# Substitutions in a minibinder against a helix-turn-helix regulator

A protein surface that mixes charged, polar and nonpolar groups poses a chemical problem: a binder gains by covering some of them, but pays for every polar group it strips of water and leaves without a partner. Here that surface belongs to a helix-turn-helix transcriptional regulator from Enterobacterales, and the design is a 75-residue minibinder.

Target sequence: MINESPKQTNFTTILLLPTKELRLERGIHQAQLAERIGKSPSSLAKIEAGKSPLTMDVFLAYCGALMVSPSAVMATAERYAALLSSKGWCILQSSLEDKDDDLLKASQEYYSSPGYKRRVNMNNIMPSALNGPIFYQNGNVDGLTVFMFALFPKCKQQQLEVIDQFPFQIN

Starting binder: PPLFPGVPEGSPAYQLLDEARERILAAAAEDPFQAGDQLDFVNDVAREVAAGGDNPSEETLDNLELVAEILERLQ

Predicted starting complex, target first:
Amino acid sequence: MINESPKQTNFTTILLLPTKELRLERGIHQAQLAERIGKSPSSLAKIEAGKSPLTMDVFLAYCGALMVSPSAVMATAERYAALLSSKGWCILQSSLEDKDDDLLKASQEYYSSPGYKRRVNMNNIMPSALNGPIFYQNGNVDGLTVFMFALFPKCKQQQLEVIDQFPFQIN
Amino acid sequence: PPLFPGVPEGSPAYQLLDEARERILAAAAEDPFQAGDQLDFVNDVAREVAAGGDNPSEETLDNLELVAEILERLQ
Repeated sequence: MINESPKQTNFTTILLLPTKELRLERGIHQAQLAERIGKSPSSLAKIEAGKSPLTMDVFLAYCGALMVSPSAVMATAERYAALLSSKGWCILQSSLEDKDDDLLKASQEYYSSPGYKRRVNMNNIMPSALNGPIFYQNGNVDGLTVFMFALFPKCKQQQLEVIDQFPFQIN
Repeated sequence: PPLFPGVPEGSPAYQLLDEARERILAAAAEDPFQAGDQLDFVNDVAREVAAGGDNPSEETLDNLELVAEILERLQ
């Protein structure tokens, strides 16, 4: 019956995404945060890309620099882990190679997508990363778009869709 | 004057860093916030390359590969 392997990720990747989103929603550049936590800009960029581990030391410093409770971010990650698990994802405790981490791959695709570029060019109020996922009575789920992108093909399709702005002709 | 002090002009590293910088700047209108982060990354890698001289560390080589990935995605 099932013709595909379950998607998989590890908990560190699940934790990384709300942590990164907190920086983004605050409008803080990687170099600014890196300075606050005693890292170089390249070191923090690698951590946020999943190319270096998000260690407990870095996570705690990240939370301290953003003045957020580490337990609140961890609890958010646990809620997204439960959501992924409820959709058939396998969540490992050990590290995965990048090619084997489906959430990491989805996140890399999302953050380079047309949908993400539209998000940063729009003057929208976004819910805090710590408030999701939100379950509505009609059965819909809302939350961080990077997780919705990974979970729901319709959301992924919407973010990958190229939607032209009105072209300006100056002649 | 060189864009990346201490990185030999004409080296493969200089060419990669310069090409990435130009592509990031060309894309900046679409995502100025990300462009700022990417430029900071490129400049930090350039400083690492300059500091490493003739024998760059494994970390510096990994960071140059990430610059190449950024350039590839910006096509």

Every complex described here is a computed model, and every binding outcome is a prediction drawn from such models. Each variant is built on the current lead, the best design so far, and compared with it.

## Variant 1: D37->K

Q: D37 sits in the binder's helix 2, and its contacts are unknown because the starting design cannot be placed reliably on the target. Does D37->K hurt binding?

A: Yes, it is predicted to hurt. This variant has no reliable placement either, so contacts cannot explain the cost of reversing the charge. The starting design remains the current lead.

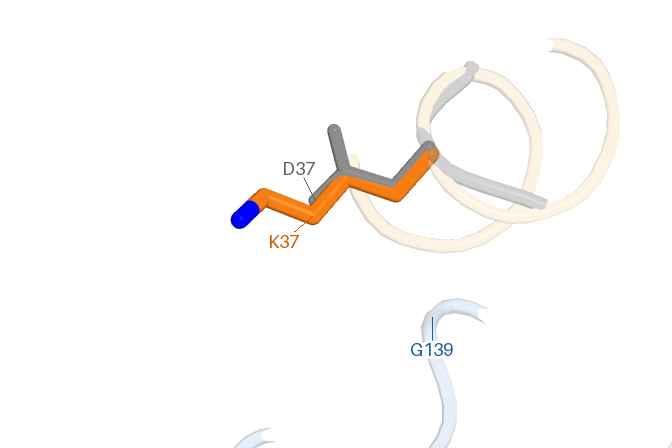
D37->K near target G139, with the old binder laid onto the new pose, the old side chain gray, the new one orange and the target blue. Each close-up shows one of several predicted models, with close polar atoms joined by dashes; some don't hold up in repeat predictions, and the text doesn't count them.

## Variant 2: G36->Q

Q: The binder's G36, also in helix 2, has no side chain and no known partner. Is G36->Q likely to be harmful to binding?

A: No, it is predicted to be highly beneficial. The binder now takes a definite position, with Q36 against target H29. Replacing a flexible glycine probably steadies the helix while adding surface to meet the histidine. This variant becomes the current lead.

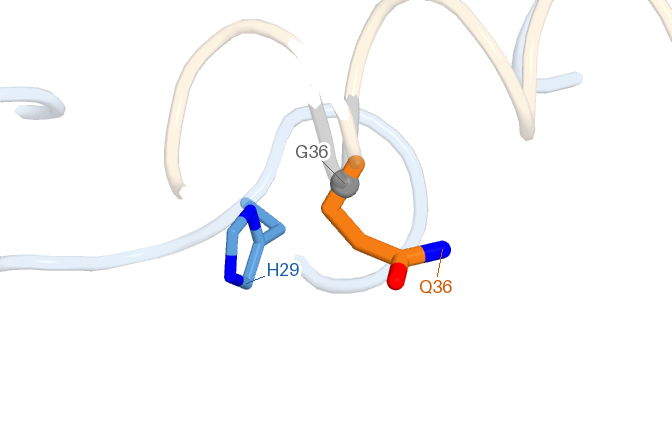
G36->Q beside target H29.

## Variant 3: F33->R

Q: F33, in the binder's helix 2, nestles against target L24, G27, I28 and H29. If F33->R went into the binder, would the complex be more or less stable?

A: Far less stable, by prediction, and the model no longer settles on an arrangement. This largely nonpolar patch probably suits an aromatic ring much better than a charge that is costly to bury. F33 stays.

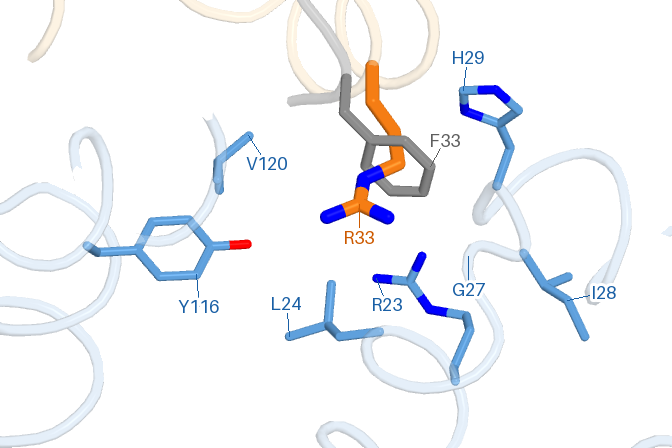
F33->R among target R23, L24, G27, I28, H29, Y116 and V120.

## Variant 4: D44->L

Q: The binder's D44, in helix 2, touches target P41 and S42 and hydrogen-bonds to the serine's side chain and backbone. Does D44->L disrupt association with the target?

A: Yes, modelled association is severely disrupted. Leucine still touches both residues but cannot form the hydrogen bonds, and it apparently offers too little in exchange. D44 is kept.

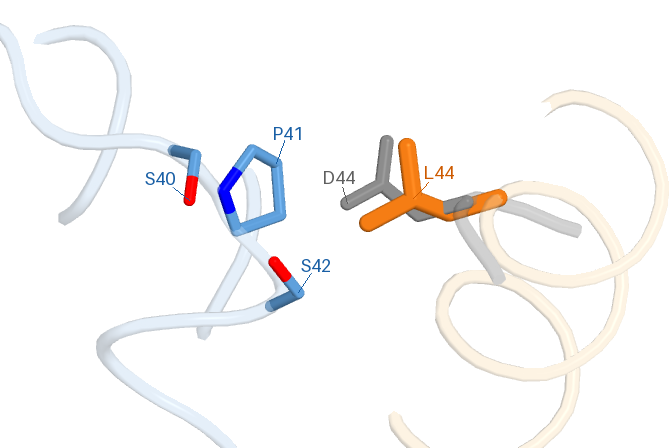
D44->L with target S40, P41 and S42.

## Variant 5: R73->D

Q: In the binder's helix 3, R73 rests against target Q108. Does R73->D hurt binding?

A: No, predicted binding is essentially unchanged. The binder adopts a different pose, in which D73 touches target S42 and hydrogen-bonds to its side chain and backbone. New contacts may offset lost ones, but the shift makes this a poor test of the arginine's own role. The current lead keeps R73.

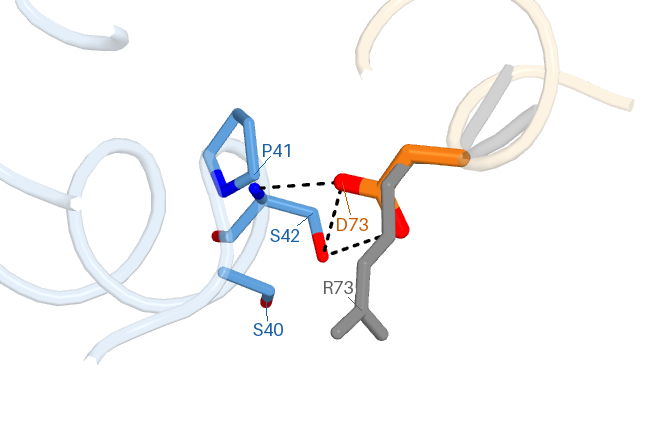
R73->D near target S40, P41 and S42, with the old binder laid onto the new pose.

## Variant 6: E59->H

Q: E59, in the binder's helix 3, only grazes target K46. Is E59->H likely to be harmful to binding?

A: Yes, it is predicted to be very harmful, and the binder's placement becomes uncertain. So slight a contact does not explain so large a loss, though longer-range attraction between glutamate and lysine may contribute. E59 stays.

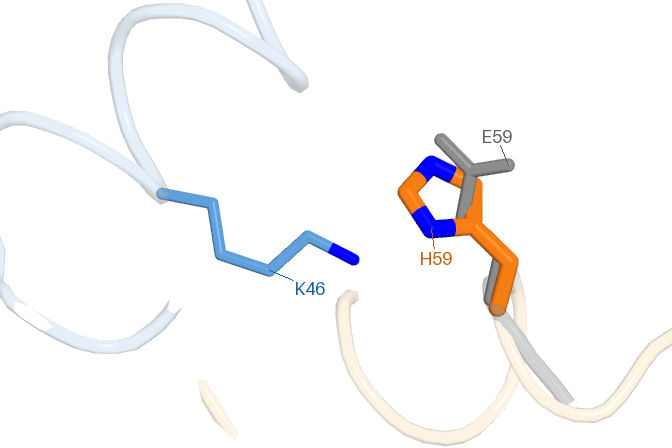
E59->H near target K46, with the variant laid onto the earlier design's pose.

## Variant 7: F41->V

Q: The binder's F41, in helix 2, lies against target S42 and A45. With F41->V, would the complex be more or less stable?

A: More stable, according to the prediction. V41 touches only S42. Elsewhere, binder D44 loses its packing against target S42, binder E48 its hydrogen bond to that serine, and binder L66 its contact with target A49. These losses do not explain a gain, but perhaps the smaller side chain lets the helix seat with less strain. V41 joins the current lead.

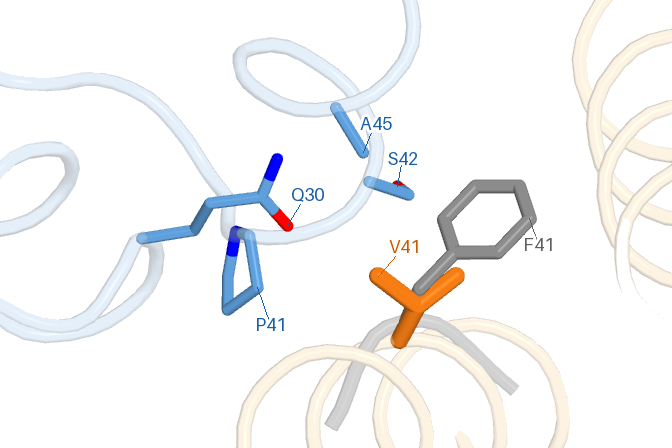
F41->V with target Q30, P41, S42 and A45.

## Variant 8: D31->E/F33->G

Q: D31, in a binder loop, touches target V120, while binder F33 covers target L24, G27, I28 and H29. Does D31->E/F33->G disrupt association?

A: Yes, the predicted disruption is large. E31 lies against target K117 and forms a salt bridge with it, but G33 merely brushes target H29 and N121. The binder also loses E30's salt bridge to target K117, D37's packing against target H29 and R73's hydrogen bond to target Q108. Removal of the ring is a plausible cause, in line with variant 3, though the two substitutions are not separated here. Neither is kept.

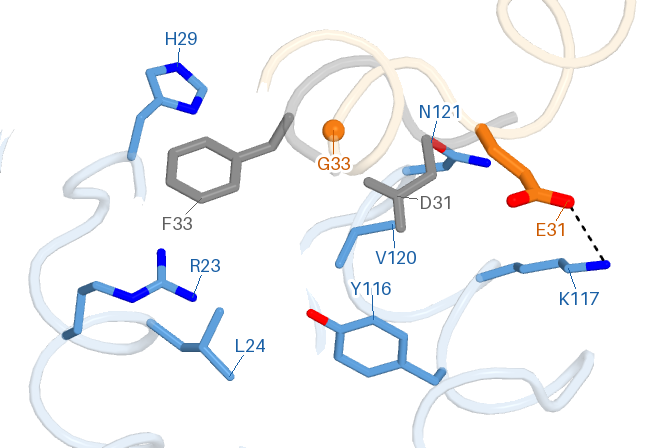
D31->E/F33->G among target R23, L24, H29, Y116, K117, V120 and N121.

## Variant 9: E30->D

Q: E30, in the binder's helix 1, makes a salt bridge with target K117 and a backbone hydrogen bond to target N121. Does E30->D hurt binding?

A: No, computed binding stays much the same. The shorter aspartate only skims target K117, V120 and N121, which suggests that the original bonds add little, perhaps because water competes for them. The current lead retains E30.

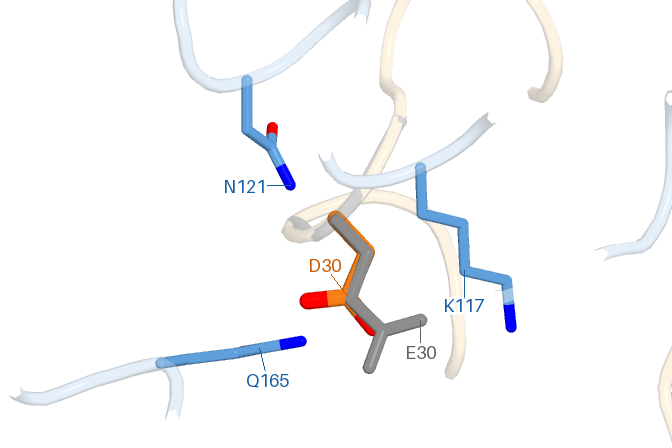
E30->D with target K117, N121 and Q165.

## Variant 10: D37->Y

Q: The binder's D37 now forms a salt bridge with target R23 and sits against target H29 and Q30, hydrogen-bonding to the histidine and to the glutamine's backbone. Is D37->Y likely to be harmful to binding?

A: Yes, the predicted harm is severe, and no dependable pose remains. A small carboxylate seems to fit this polar cluster in a way that bulky, neutral tyrosine cannot. That reading also fits the poorer result with positively charged lysine in variant 1. D37 stays.

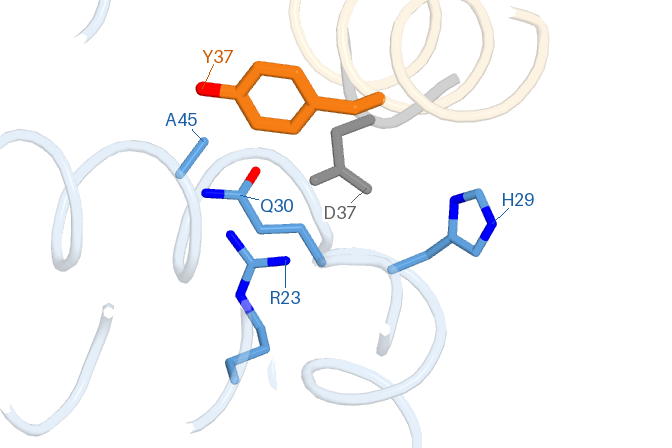
D37->Y among target R23, H29, Q30 and A45.

## Variant 11: D31->N/L66->F

Q: The binder's loop residue D31 meets target V120, and its helix 3 residue L66 meets target S42 and K46. If D31->N/L66->F went in, would the complex be more or less stable?

A: It is predicted to be more stable. N31 touches target K117 and V120, while F66 spreads across target A45, K46, A49 and K51. Binder Q34 gains a hydrogen bond to the backbone of target Y111 and contact with target Y116. Binder D62 gains a salt bridge with target K46, while binder E30 loses its bridge to target K117.

The ring plausibly suits the alanine methyl groups and the hydrocarbon stems of the lysines, but neither substitution can be credited alone. Both enter the current lead.

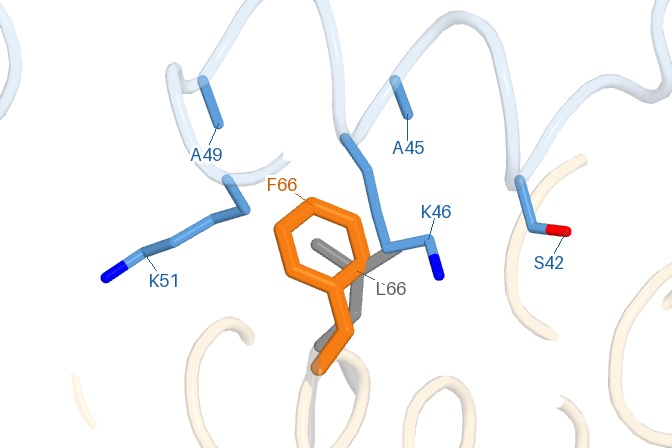
L66->F with target S42, A45, K46, A49 and K51.

## Variant 12: E30->Q/Q36->L

Q: Binder E30 now leans on target K117 and keeps its backbone hydrogen bond to target N121, while binder Q36 touches target H29. Does E30->Q/Q36->L disrupt association?

A: No, modelled association is about the same. Q30 still touches K117, without the bond to N121, and L36 still meets H29. Unless the two effects cancel, position 30 needs no charge, and position 36 needs a helix-friendly side chain more than an amide. Neither substitution is carried forward.

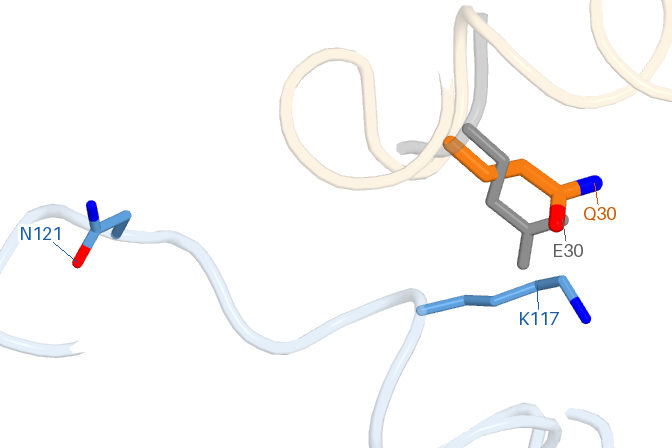
E30->Q beside target K117 and N121.

## Variant 13: D44->Y

Q: Binder D44 now touches target P41 and hydrogen-bonds to target S40 and S42, including the backbone of S42. Does D44->Y hurt binding?

A: No, binding is expected to be essentially unchanged. Y44 gives up those bonds but lies across S40, P41 and S42, and binder N63 gains a hydrogen bond to target S42. Broader contact and the new bond may provide compensation that leucine does not, although variant 4 is built on an earlier lead. D44 remains.

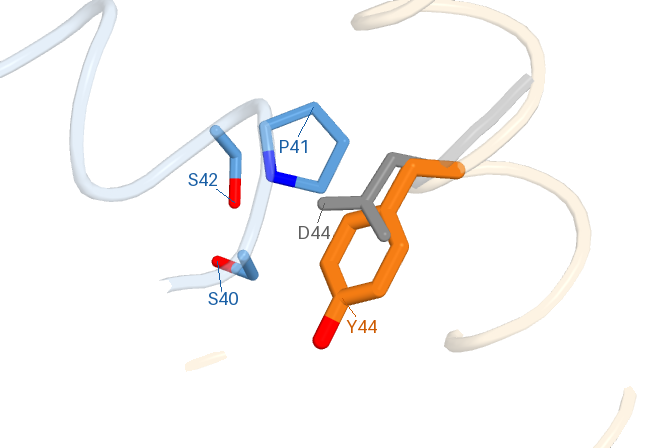
D44->Y with target S40, P41 and S42.

## Variant 14: E69->A

Q: E69, in the binder's helix 3, forms a salt bridge with target K51. Is E69->A likely to be harmful to binding?

A: No, it is predicted to be neutral. A69 makes no lasting contact with the target, so the salt bridge probably earns little more than it costs to take its charges out of water. The current lead keeps E69.

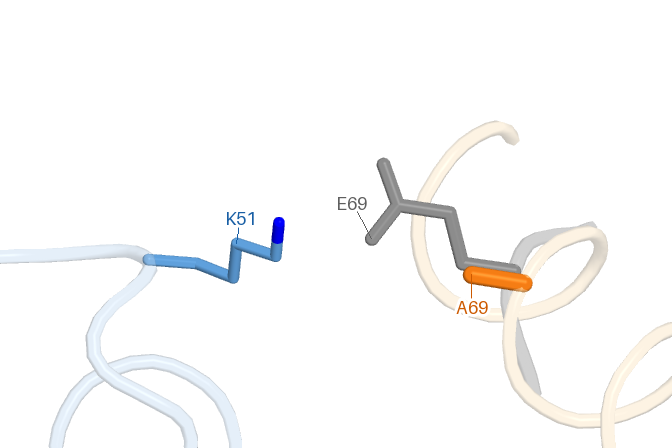
E69->A beside target K51.

## Variant 15: E30->D

Q: With N31 now next to it, binder E30 touches target K117 and hydrogen-bonds through its backbone to target N121. Would E30->D make this complex more or less stable?

A: About equally stable in the prediction. D30 makes only glancing contact with K117. As in variant 9, the contacts at this position appear dispensable, and the substitution is not adopted.

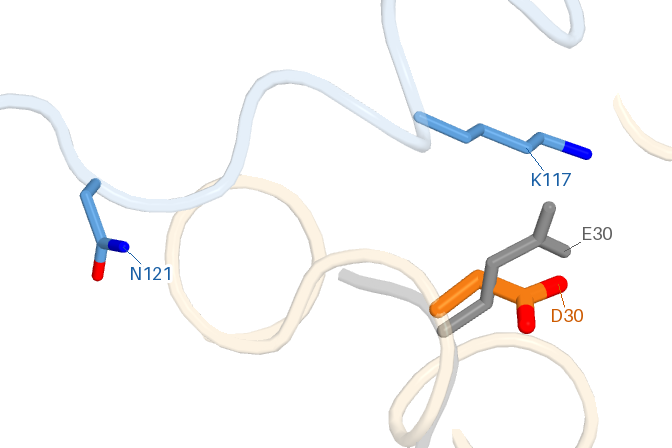
E30->D with target K117 and N121.

## The overall best design

Variant 11 is the best of the series. It carries D31->N/G36->Q/F41->V/L66->F, has a confidently modelled interface, and is predicted to bind far better than the starting design.

Final binder: PPLFPGVPEGSPAYQLLDEARERILAAAAENPFQAQDQLDVVNDVAREVAAGGDNPSEETLDNLEFVAEILERLQ

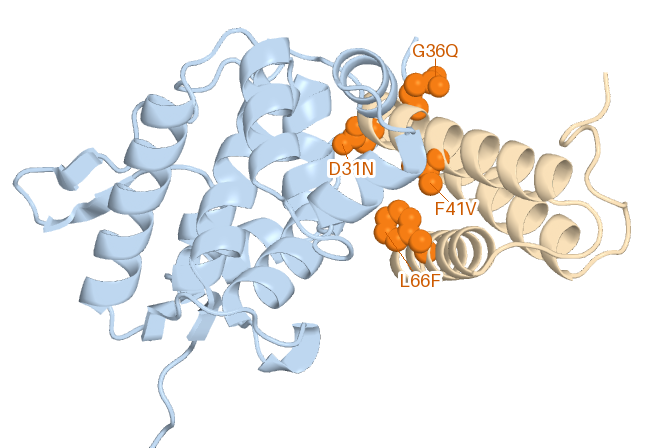
The whole final complex, with the target pale blue, the binder pale orange and the side chains that differ from the start as orange spheres.

## What this target wants from a binder

The predictions favor an interface built on the binder's helix 2. At its heart are an aromatic ring at position 33, against target L24, G27, I28, H29 and V120, and a small acid at 37, among target R23, H29 and Q30. Position 36 does well with glutamine, and apparently leucine, against target H29, while 41 prefers compact valine to phenylalanine. Position 44 can meet target S40 to S42 with aspartate's hydrogen bonds or tyrosine's broad face.

On the binder's helix 3, the models favor keeping glutamate at 59, for reasons the contacts leave unclear, and placing phenylalanine at 66, tested only together with asparagine at loop position 31. Binder D62 and N63 supply polar partners for target K46, though neither is varied. Positions 30, 69 and 73 tolerate the substitutions tried, the last with a change of pose.

The predictions argue against arginine and probably glycine at binder position 33, glycine at 36, lysine or tyrosine at 37, leucine at 44 and histidine at 59.